Biochemist: A glycine sits mid-helix at this site, leaving a gap among bulkier side chains. The target is an AsnC family transcriptional regulator: MVRAYVLITATAGKALEVVERLRSSPGVIHADAITGEYDVIAEVEAEDIAGIGRLVVERVQSNGVLKTITCLAVQ

The starting binder is a nanobody, with both chains numbered sequentially rather than by an antibody scheme: EVQLVESGGGVVQPGGSLRLSCAASGFTLSKYFMYWYRQAAGIERELIAAISTDGSTDYVDSVKGRFTISRDNSENTMYLQMNSLRAEDTGLYYCARLVILSSESRVQLYFTLSWGQGTLVTVSS

In silico complex, binder last:
């Protein structure tokens, strides 16, 4: 299993909507609206890095999301 | 150079069938997650089907049972068999490849899709 943190820039006023959608998505462990440079952070997991990529493009990058950056968890 | 070229679109009556092709060059298609998306006028592109590196497939509910994604590795080509077509299936159909980009000086990953130019499907009487 591979874990990653996805930093998300949301469309203005959509951060909580994005969080709610992500919290119900398979493969998303946690999602929170946050302060700072990004609007939402999500913790995700998959079998491998390509699986993280699939989850990001299929489930994260949809309505309300302008940009994502993915940081792999080092363990 | 990486290229994706869609073909097989056309005009068809409701209830009809079409088979779309996505010819890939510059990479081995079976080594990547591949997708079909569609875009109706005035709407964002929507995911409709996916095929994984191991050949497993997934579909959105609106096309389940009607559309079949497949690939032919010897021809480096992906297909979308579309049956029982409806007016709401009208749109521009794109194939896409999952792409991983990384910064040279950072361990940050950017996941995105590489797209073809699309092929038009019109379902009308």
């Amino acid at each position: 299993m591979v874990r990653a943190y996805v930093l998300i820039t949301a469309t203005a006023g959509k951060a909580l909507e994005v969080v709610e959608r992500l919290r119900s998505s398979p493969g998303v462990i946690h999602a929170d609206a946050i302060t700072g440079e990004y609007d939402v952070i999500a913790e995700v997991e998959a079998e491998d890095i390509a699986g993280i990529g699939r989850l990001v493009v299929e489930r994260v990058q949809s309505n309300g999301v302008l940009k994502t950056i993915t940081c792999l968890a080092v363990q | 150079e990486v290229q994706l070229v869609e073909s097989g679109g056309g005009v068809v009556q409701p209830g009809g069938s079409l088979r779309l092709s996505c010819a890939a060059s510059g990479f081995t298609l079976s080594k990547y997650f591949m997708y079909w998306y569609r875009q109706a006028a005035g709407i964002e592109r929507e995911l409709i089907a996916a095929i994984s590196t191991d050949g497993s497939t997934d579909y959105v509910d609106s096309v389940k049972g009607r559309f079949t994604i497949s690939r032919d590795n010897s021809e480096n080509t992906m297909y979308l068999q579309m049956n029982s077509l409806r007016a709401e299936d009208t749109g521009l159909y794109y194939c896409a490849r999952l792409v991983i980009l990384s910064s040279e000086s950072r361990v940050q990953l950017y996941f995105t899709l590489s797209w073809g130019q699309g092929t038009l499907v019109t379902v009308s009487s």

Structural biologist: That glycine is the target's Gly53, and the binder's CDR3 lies over it. Every structure and outcome here is a computational prediction, judged at the interface rather than measured.

Biochemist: What does F111H do in CDR3?

Structural biologist: It is predicted to weaken binding. The binder's Phe111 nestles among target Ile49, Ile52, Gly53, Val56 and Thr70, while its backbone hydrogen-bonds to Gln61. The variant cannot be placed reliably, but a smaller, polar ring probably suits this greasy hollow poorly.

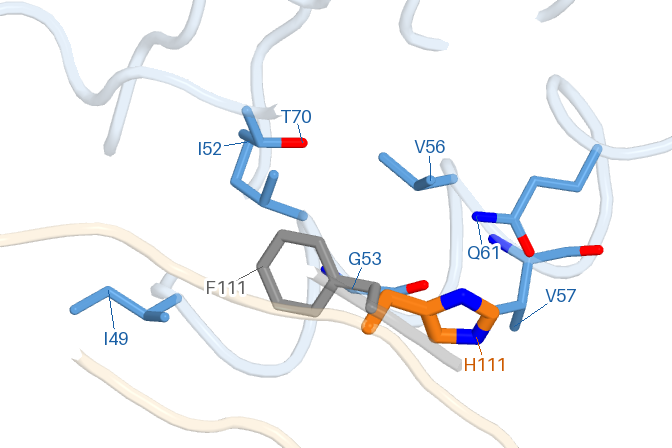
F111H laid onto the earlier pose, with the old side chain gray, the new one orange and target residues, including Ile52, Gly53 and Val56, blue. Dashes in these pictures mark polar contacts in a single prediction; the description keeps to bonds found in a majority of the models.

Biochemist: And F33Y/T112Y, in CDR1 and CDR3?

Structural biologist: Computed binding goes up, and both changes carry forward. Tyr33 keeps phenylalanine's contact with target Arg54 but loses Ala50. Thr112 grazes target Val57, and Tyr112 brushes Gln61 too. These contacts don't explain the gain, and neither change can be credited alone.

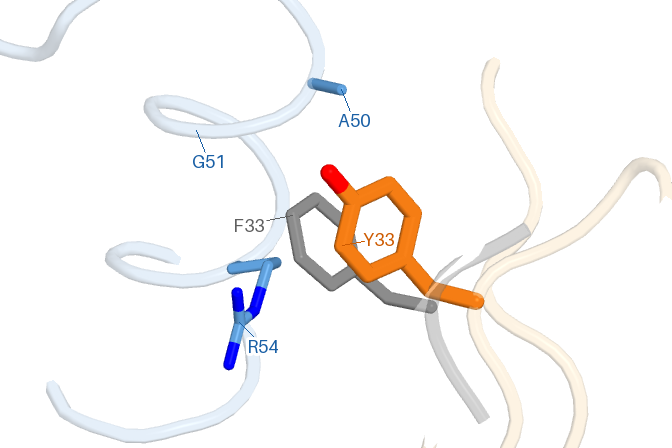
F33Y beside target Ala50, Gly51 and Arg54.

Biochemist: How about Y35H, in CDR1?

Structural biologist: The calculation strongly disfavors it. Tyr35 rests against target Glu58 and hydrogen-bonds to it. Histidine may be too short to do both, though the variant has no dependable pose to check.

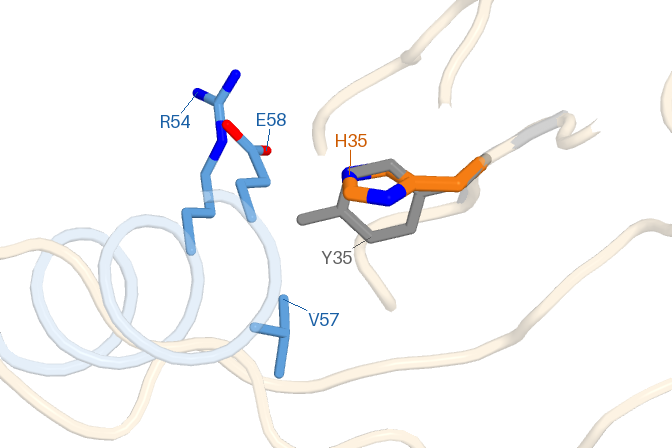
Y35H laid onto the earlier pose, near target Arg54, Val57 and Glu58.

Biochemist: What happens with L98V, in CDR3?

Structural biologist: Computed binding is about level, so leucine stays. Leu98 touches target Gly53, Arg54 and Val57, whereas valine reaches only Val57, and binder Leu47 also leaves target Glu58. Those lost contacts seem to contribute little.

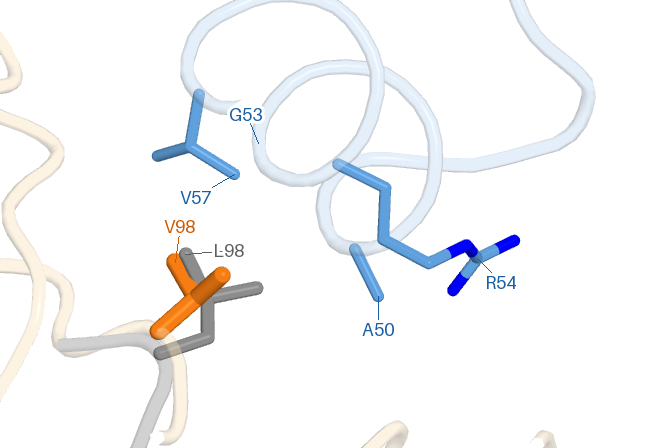
L98V with target Gly53, Arg54 and Val57.

Biochemist: And L109Y, further along that loop?

Structural biologist: It is predicted to strengthen binding and joins the best design so far. Tyrosine keeps leucine's backbone hydrogen bond with target Thr70 and its packing on Thr70 and Leu72, then extends to Ile49. Binder Ile100 also meets target Ala50. The larger ring plausibly covers more nonpolar surface between strand and helix.

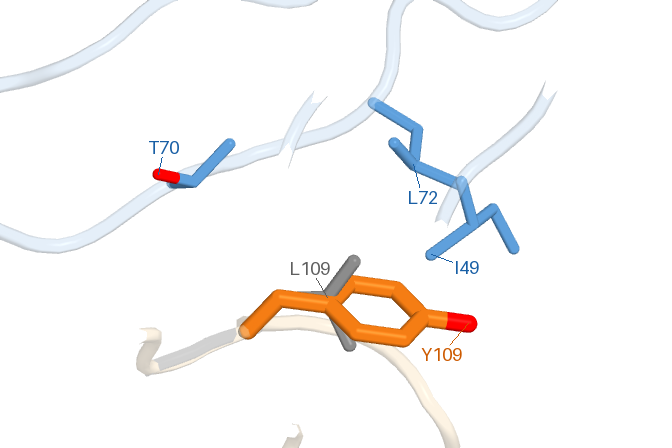
L109Y with target Ile49, Thr70 and Leu72.

Biochemist: What does F111Y do?

Structural biologist: Computed binding goes down sharply. Most of phenylalanine's contacts survive, but packing on target Ile49 gives way to a hydrogen bond with its backbone. I infer that the bond doesn't repay the cost of burying a hydroxyl there.

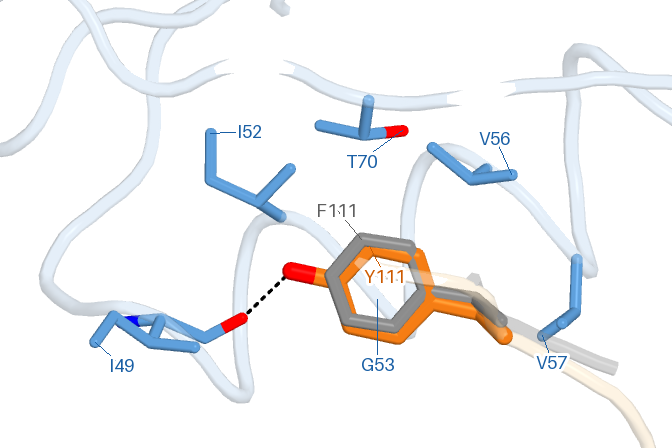
F111Y among target Ile49, Ile52, Gly53 and Val56.

Biochemist: And Y35W?

Structural biologist: Predicted binding hardly moves, and Tyr35 is kept. Tryptophan retains the packing and hydrogen bond with target Glu58, adding Arg54 and Val57. Target Arg54 also gains a hydrogen bond from binder Ser52 and a salt bridge with binder Asp58, but loses binder Leu98. Either large ring seems able to serve Glu58, and the extra contacts bring no clear gain.

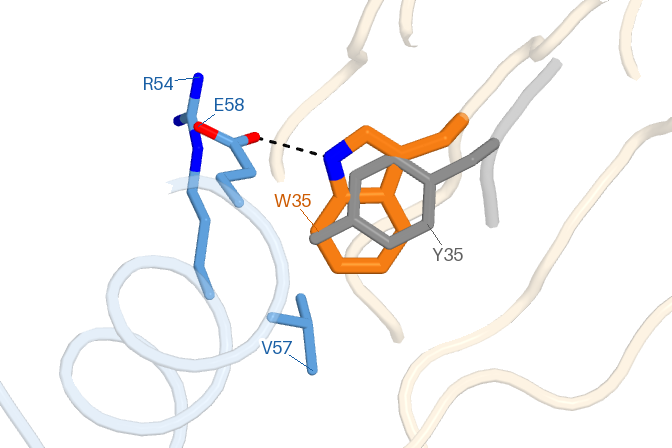
Y35W beside target Arg54, Val57 and Glu58.

Biochemist: How does Y110P fare, in CDR3?

Structural biologist: It is disfavored by the calculation. Tyr110 lies against target Ile69, whereas proline meets Thr70 and Leu72 in a shifted pose. Binder Ile100 gains target Ile49, but Leu98 loses target Arg54 and Val57, and Gln108 loses target Ile69. Binder Asp58 also nears the similarly negative target Glu58. Proline's rigid backbone may be redirecting the loop.

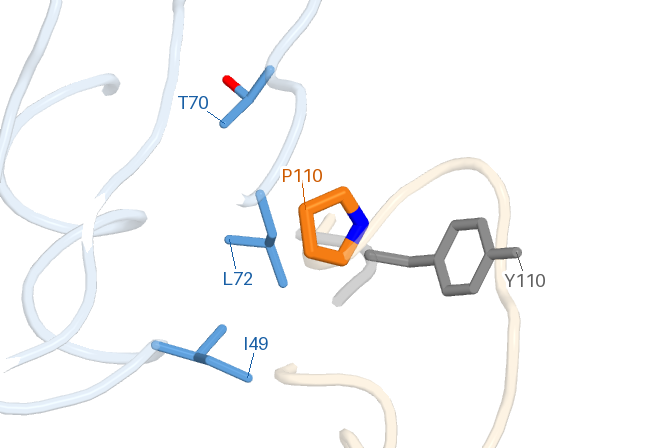
Y110P, with the old binder laid onto the new pose, near target Ile49, Thr70 and Leu72.

Biochemist: What about I100L, also in CDR3?

Structural biologist: Computed binding goes down. Ile100 sits against target Ala50, while leucine finds no consistent partner. They are the same size, so where the side chain branches probably matters.

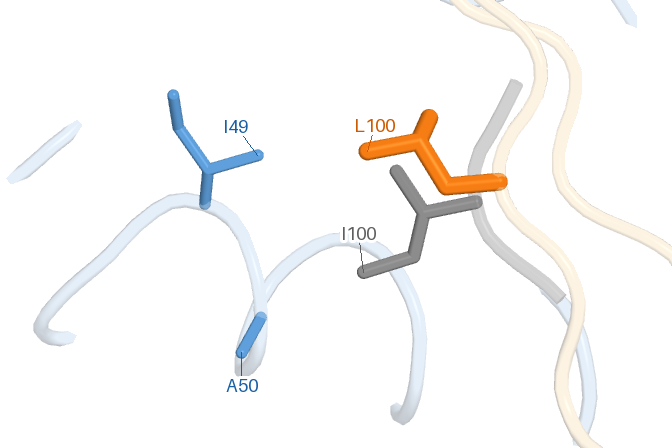
I100L near target Ile49 and Ala50.

Biochemist: And F111R?

Structural biologist: It is predicted to weaken binding greatly. No trustworthy pose emerges, but the nonpolar hollow that phenylalanine fills around target Gly53 would presumably be a costly place for a charge.

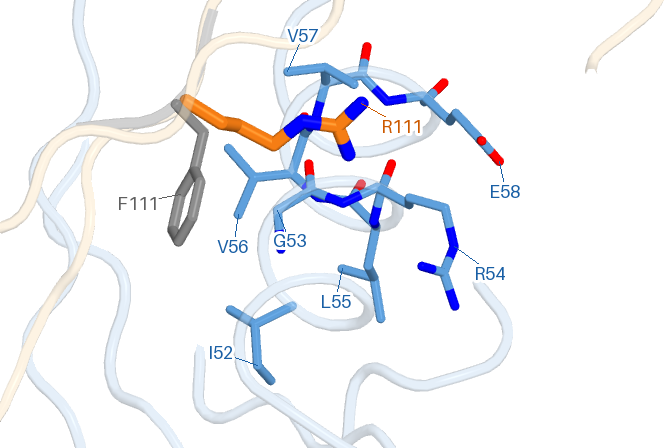
F111R laid onto the earlier pose, with target Ile52, Gly53 and Val56.

Biochemist: What comes of Y112N?

Structural biologist: The calculation disfavors it heavily. Tyr112 only skims target Val57 and Gln61. Asparagine skims Val57 alone, and binder Leu98 loses target Arg54. Such small differences don't account for so large a drop.

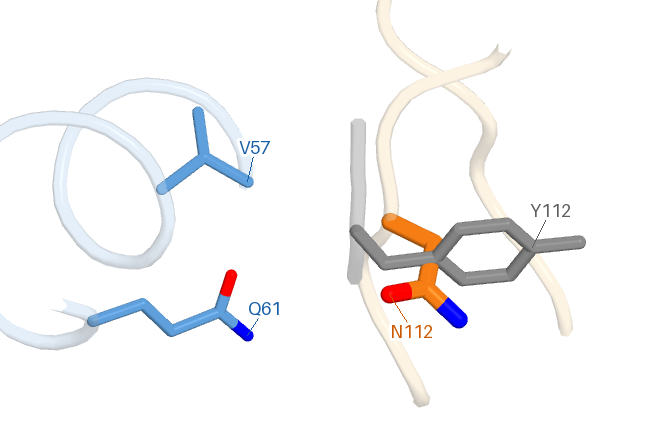
Y112N beside target Val57 and Gln61.

Biochemist: And Y110D?

Structural biologist: This change is favored by the calculation, giving the best design so far. Tyrosine's packing on target Ile69 is replaced by a glancing contact with Thr68. The ring appears dispensable, but the contacts leave the improvement unexplained.

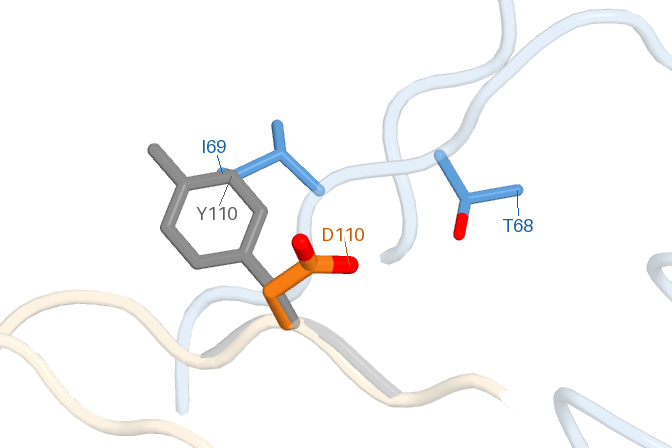
Y110D with target Thr68 and Ile69.

Biochemist: How about F111A?

Structural biologist: Computed binding goes down steeply. Alanine keeps target Gly53, Val56 and the backbone hydrogen bond to Gln61, but loses Ile49, Ile52 and Thr70. Binder Ile100 picks up target Gly53, which apparently cannot make up for an underfilled hollow.

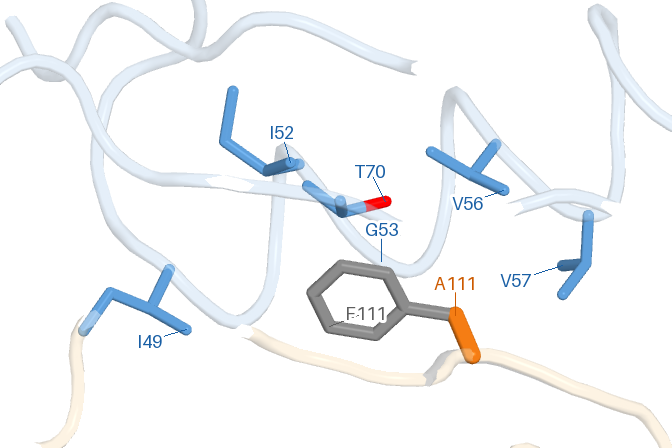
F111A among target Ile49, Ile52, Gly53, Val56 and Thr70.

Biochemist: What does Y112R do?

Structural biologist: It is predicted to weaken binding. Arginine grazes target Val57 but misses Gln61. Elsewhere, binder Tyr35 and Asp110 gain target Val57 and Ile69, respectively, while Ile100 leaves target Ala50 and framework Glu44 loses its hydrogen bond to the backbone of target Asn63. The effect may therefore be indirect, through how the binder sits.

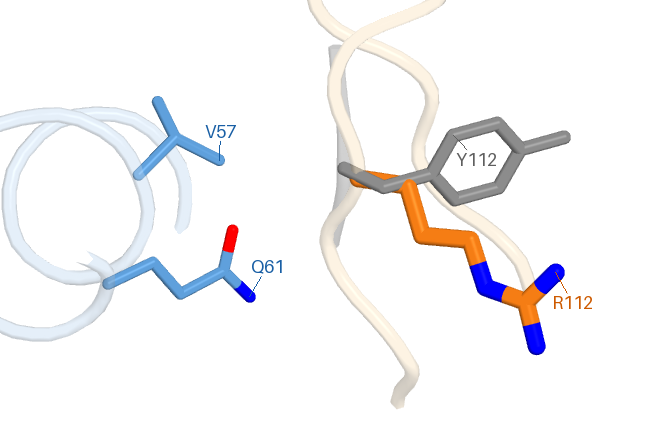
Y112R beside target Val57 and Gln61.

Biochemist: And Y33P?

Structural biologist: The calculation disfavors it by a wide margin. Proline still touches target Arg54, as tyrosine does. Binder Tyr35 gains target Val57, and Glu44 loses its bond to target Asn63. That hardly explains the size of the loss, though proline might strain the CDR1 backbone.

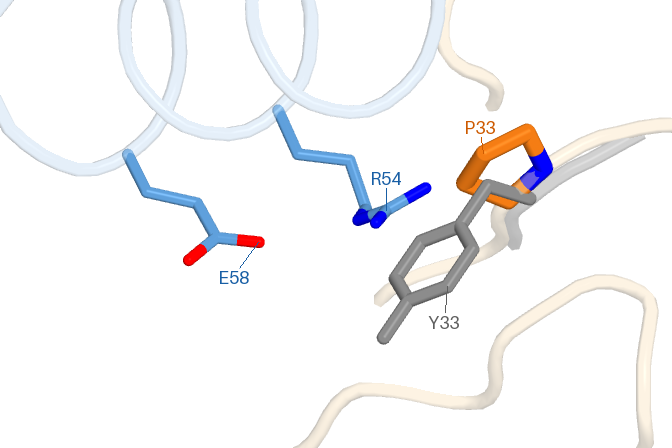
Y33P near target Arg54 and Glu58.

Biochemist: What about L113W, in CDR3?

Structural biologist: Computed binding goes far down. Leu113 leans on target Val57, while the tryptophan variant has no reliable placement. Its ring may be too bulky for that spot on the helix.

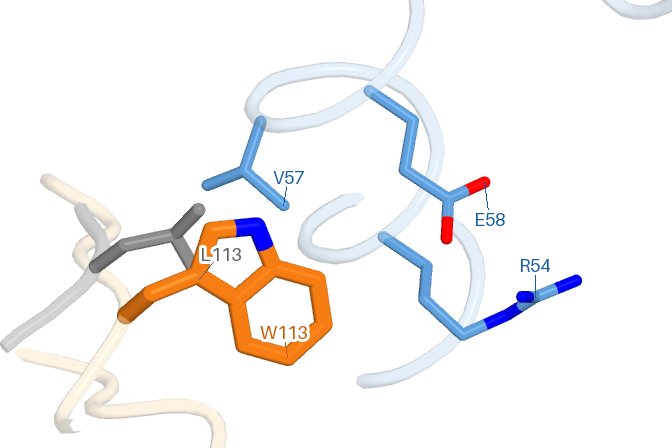
L113W laid onto the earlier pose, near target Arg54, Val57 and Glu58.

Biochemist: Which design is best overall?

Structural biologist: The one carrying F33Y/L109Y/Y110D/T112Y. It is predicted to bind far better than the start, with moderate confidence in the modelled interface. Its sequence is: EVQLVESGGGVVQPGGSLRLSCAASGFTLSKYYMYWYRQAAGIERELIAAISTDGSTDYVDSVKGRFTISRDNSENTMYLQMNSLRAEDTGLYYCARLVILSSESRVQYDFYLSWGQGTLVTVSS

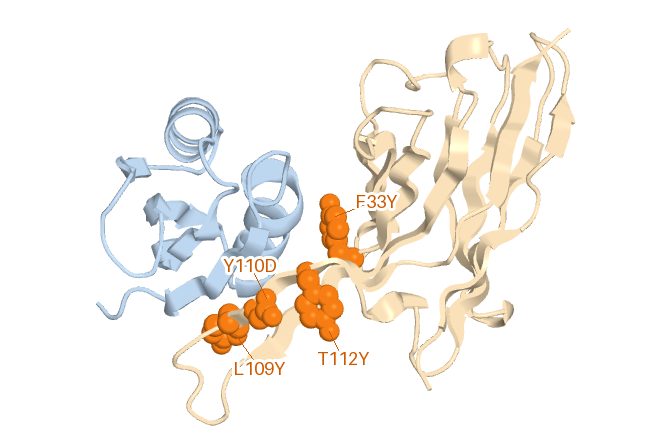
The final complex, with the target pale blue, the binder pale orange and side chains that differ from the start as orange spheres.

Biochemist: So what does this target want from a binder?

Structural biologist: The predictions favor a nonpolar ring over target Gly53, with binder Phe111 outperforming histidine, tyrosine, arginine and alanine. Around it, they favor Ile100 on target Ala50, Leu113 on target Val57, and Tyr109 spanning target Ile49 and Leu72 while pairing its backbone with Thr70. Target Glu58 is best served by a large, hydrogen-bonding ring at binder position 35, either tyrosine or tryptophan.

Elsewhere on the binder, the calculation accepts leucine or valine at 98 and prefers Tyr33, Asp110 and Tyr112, for reasons the contacts leave open. It argues against proline at 33 or 110, histidine at 35, leucine at 100, asparagine or arginine at 112, tryptophan at 113, and shrinking Phe111 or making it polar.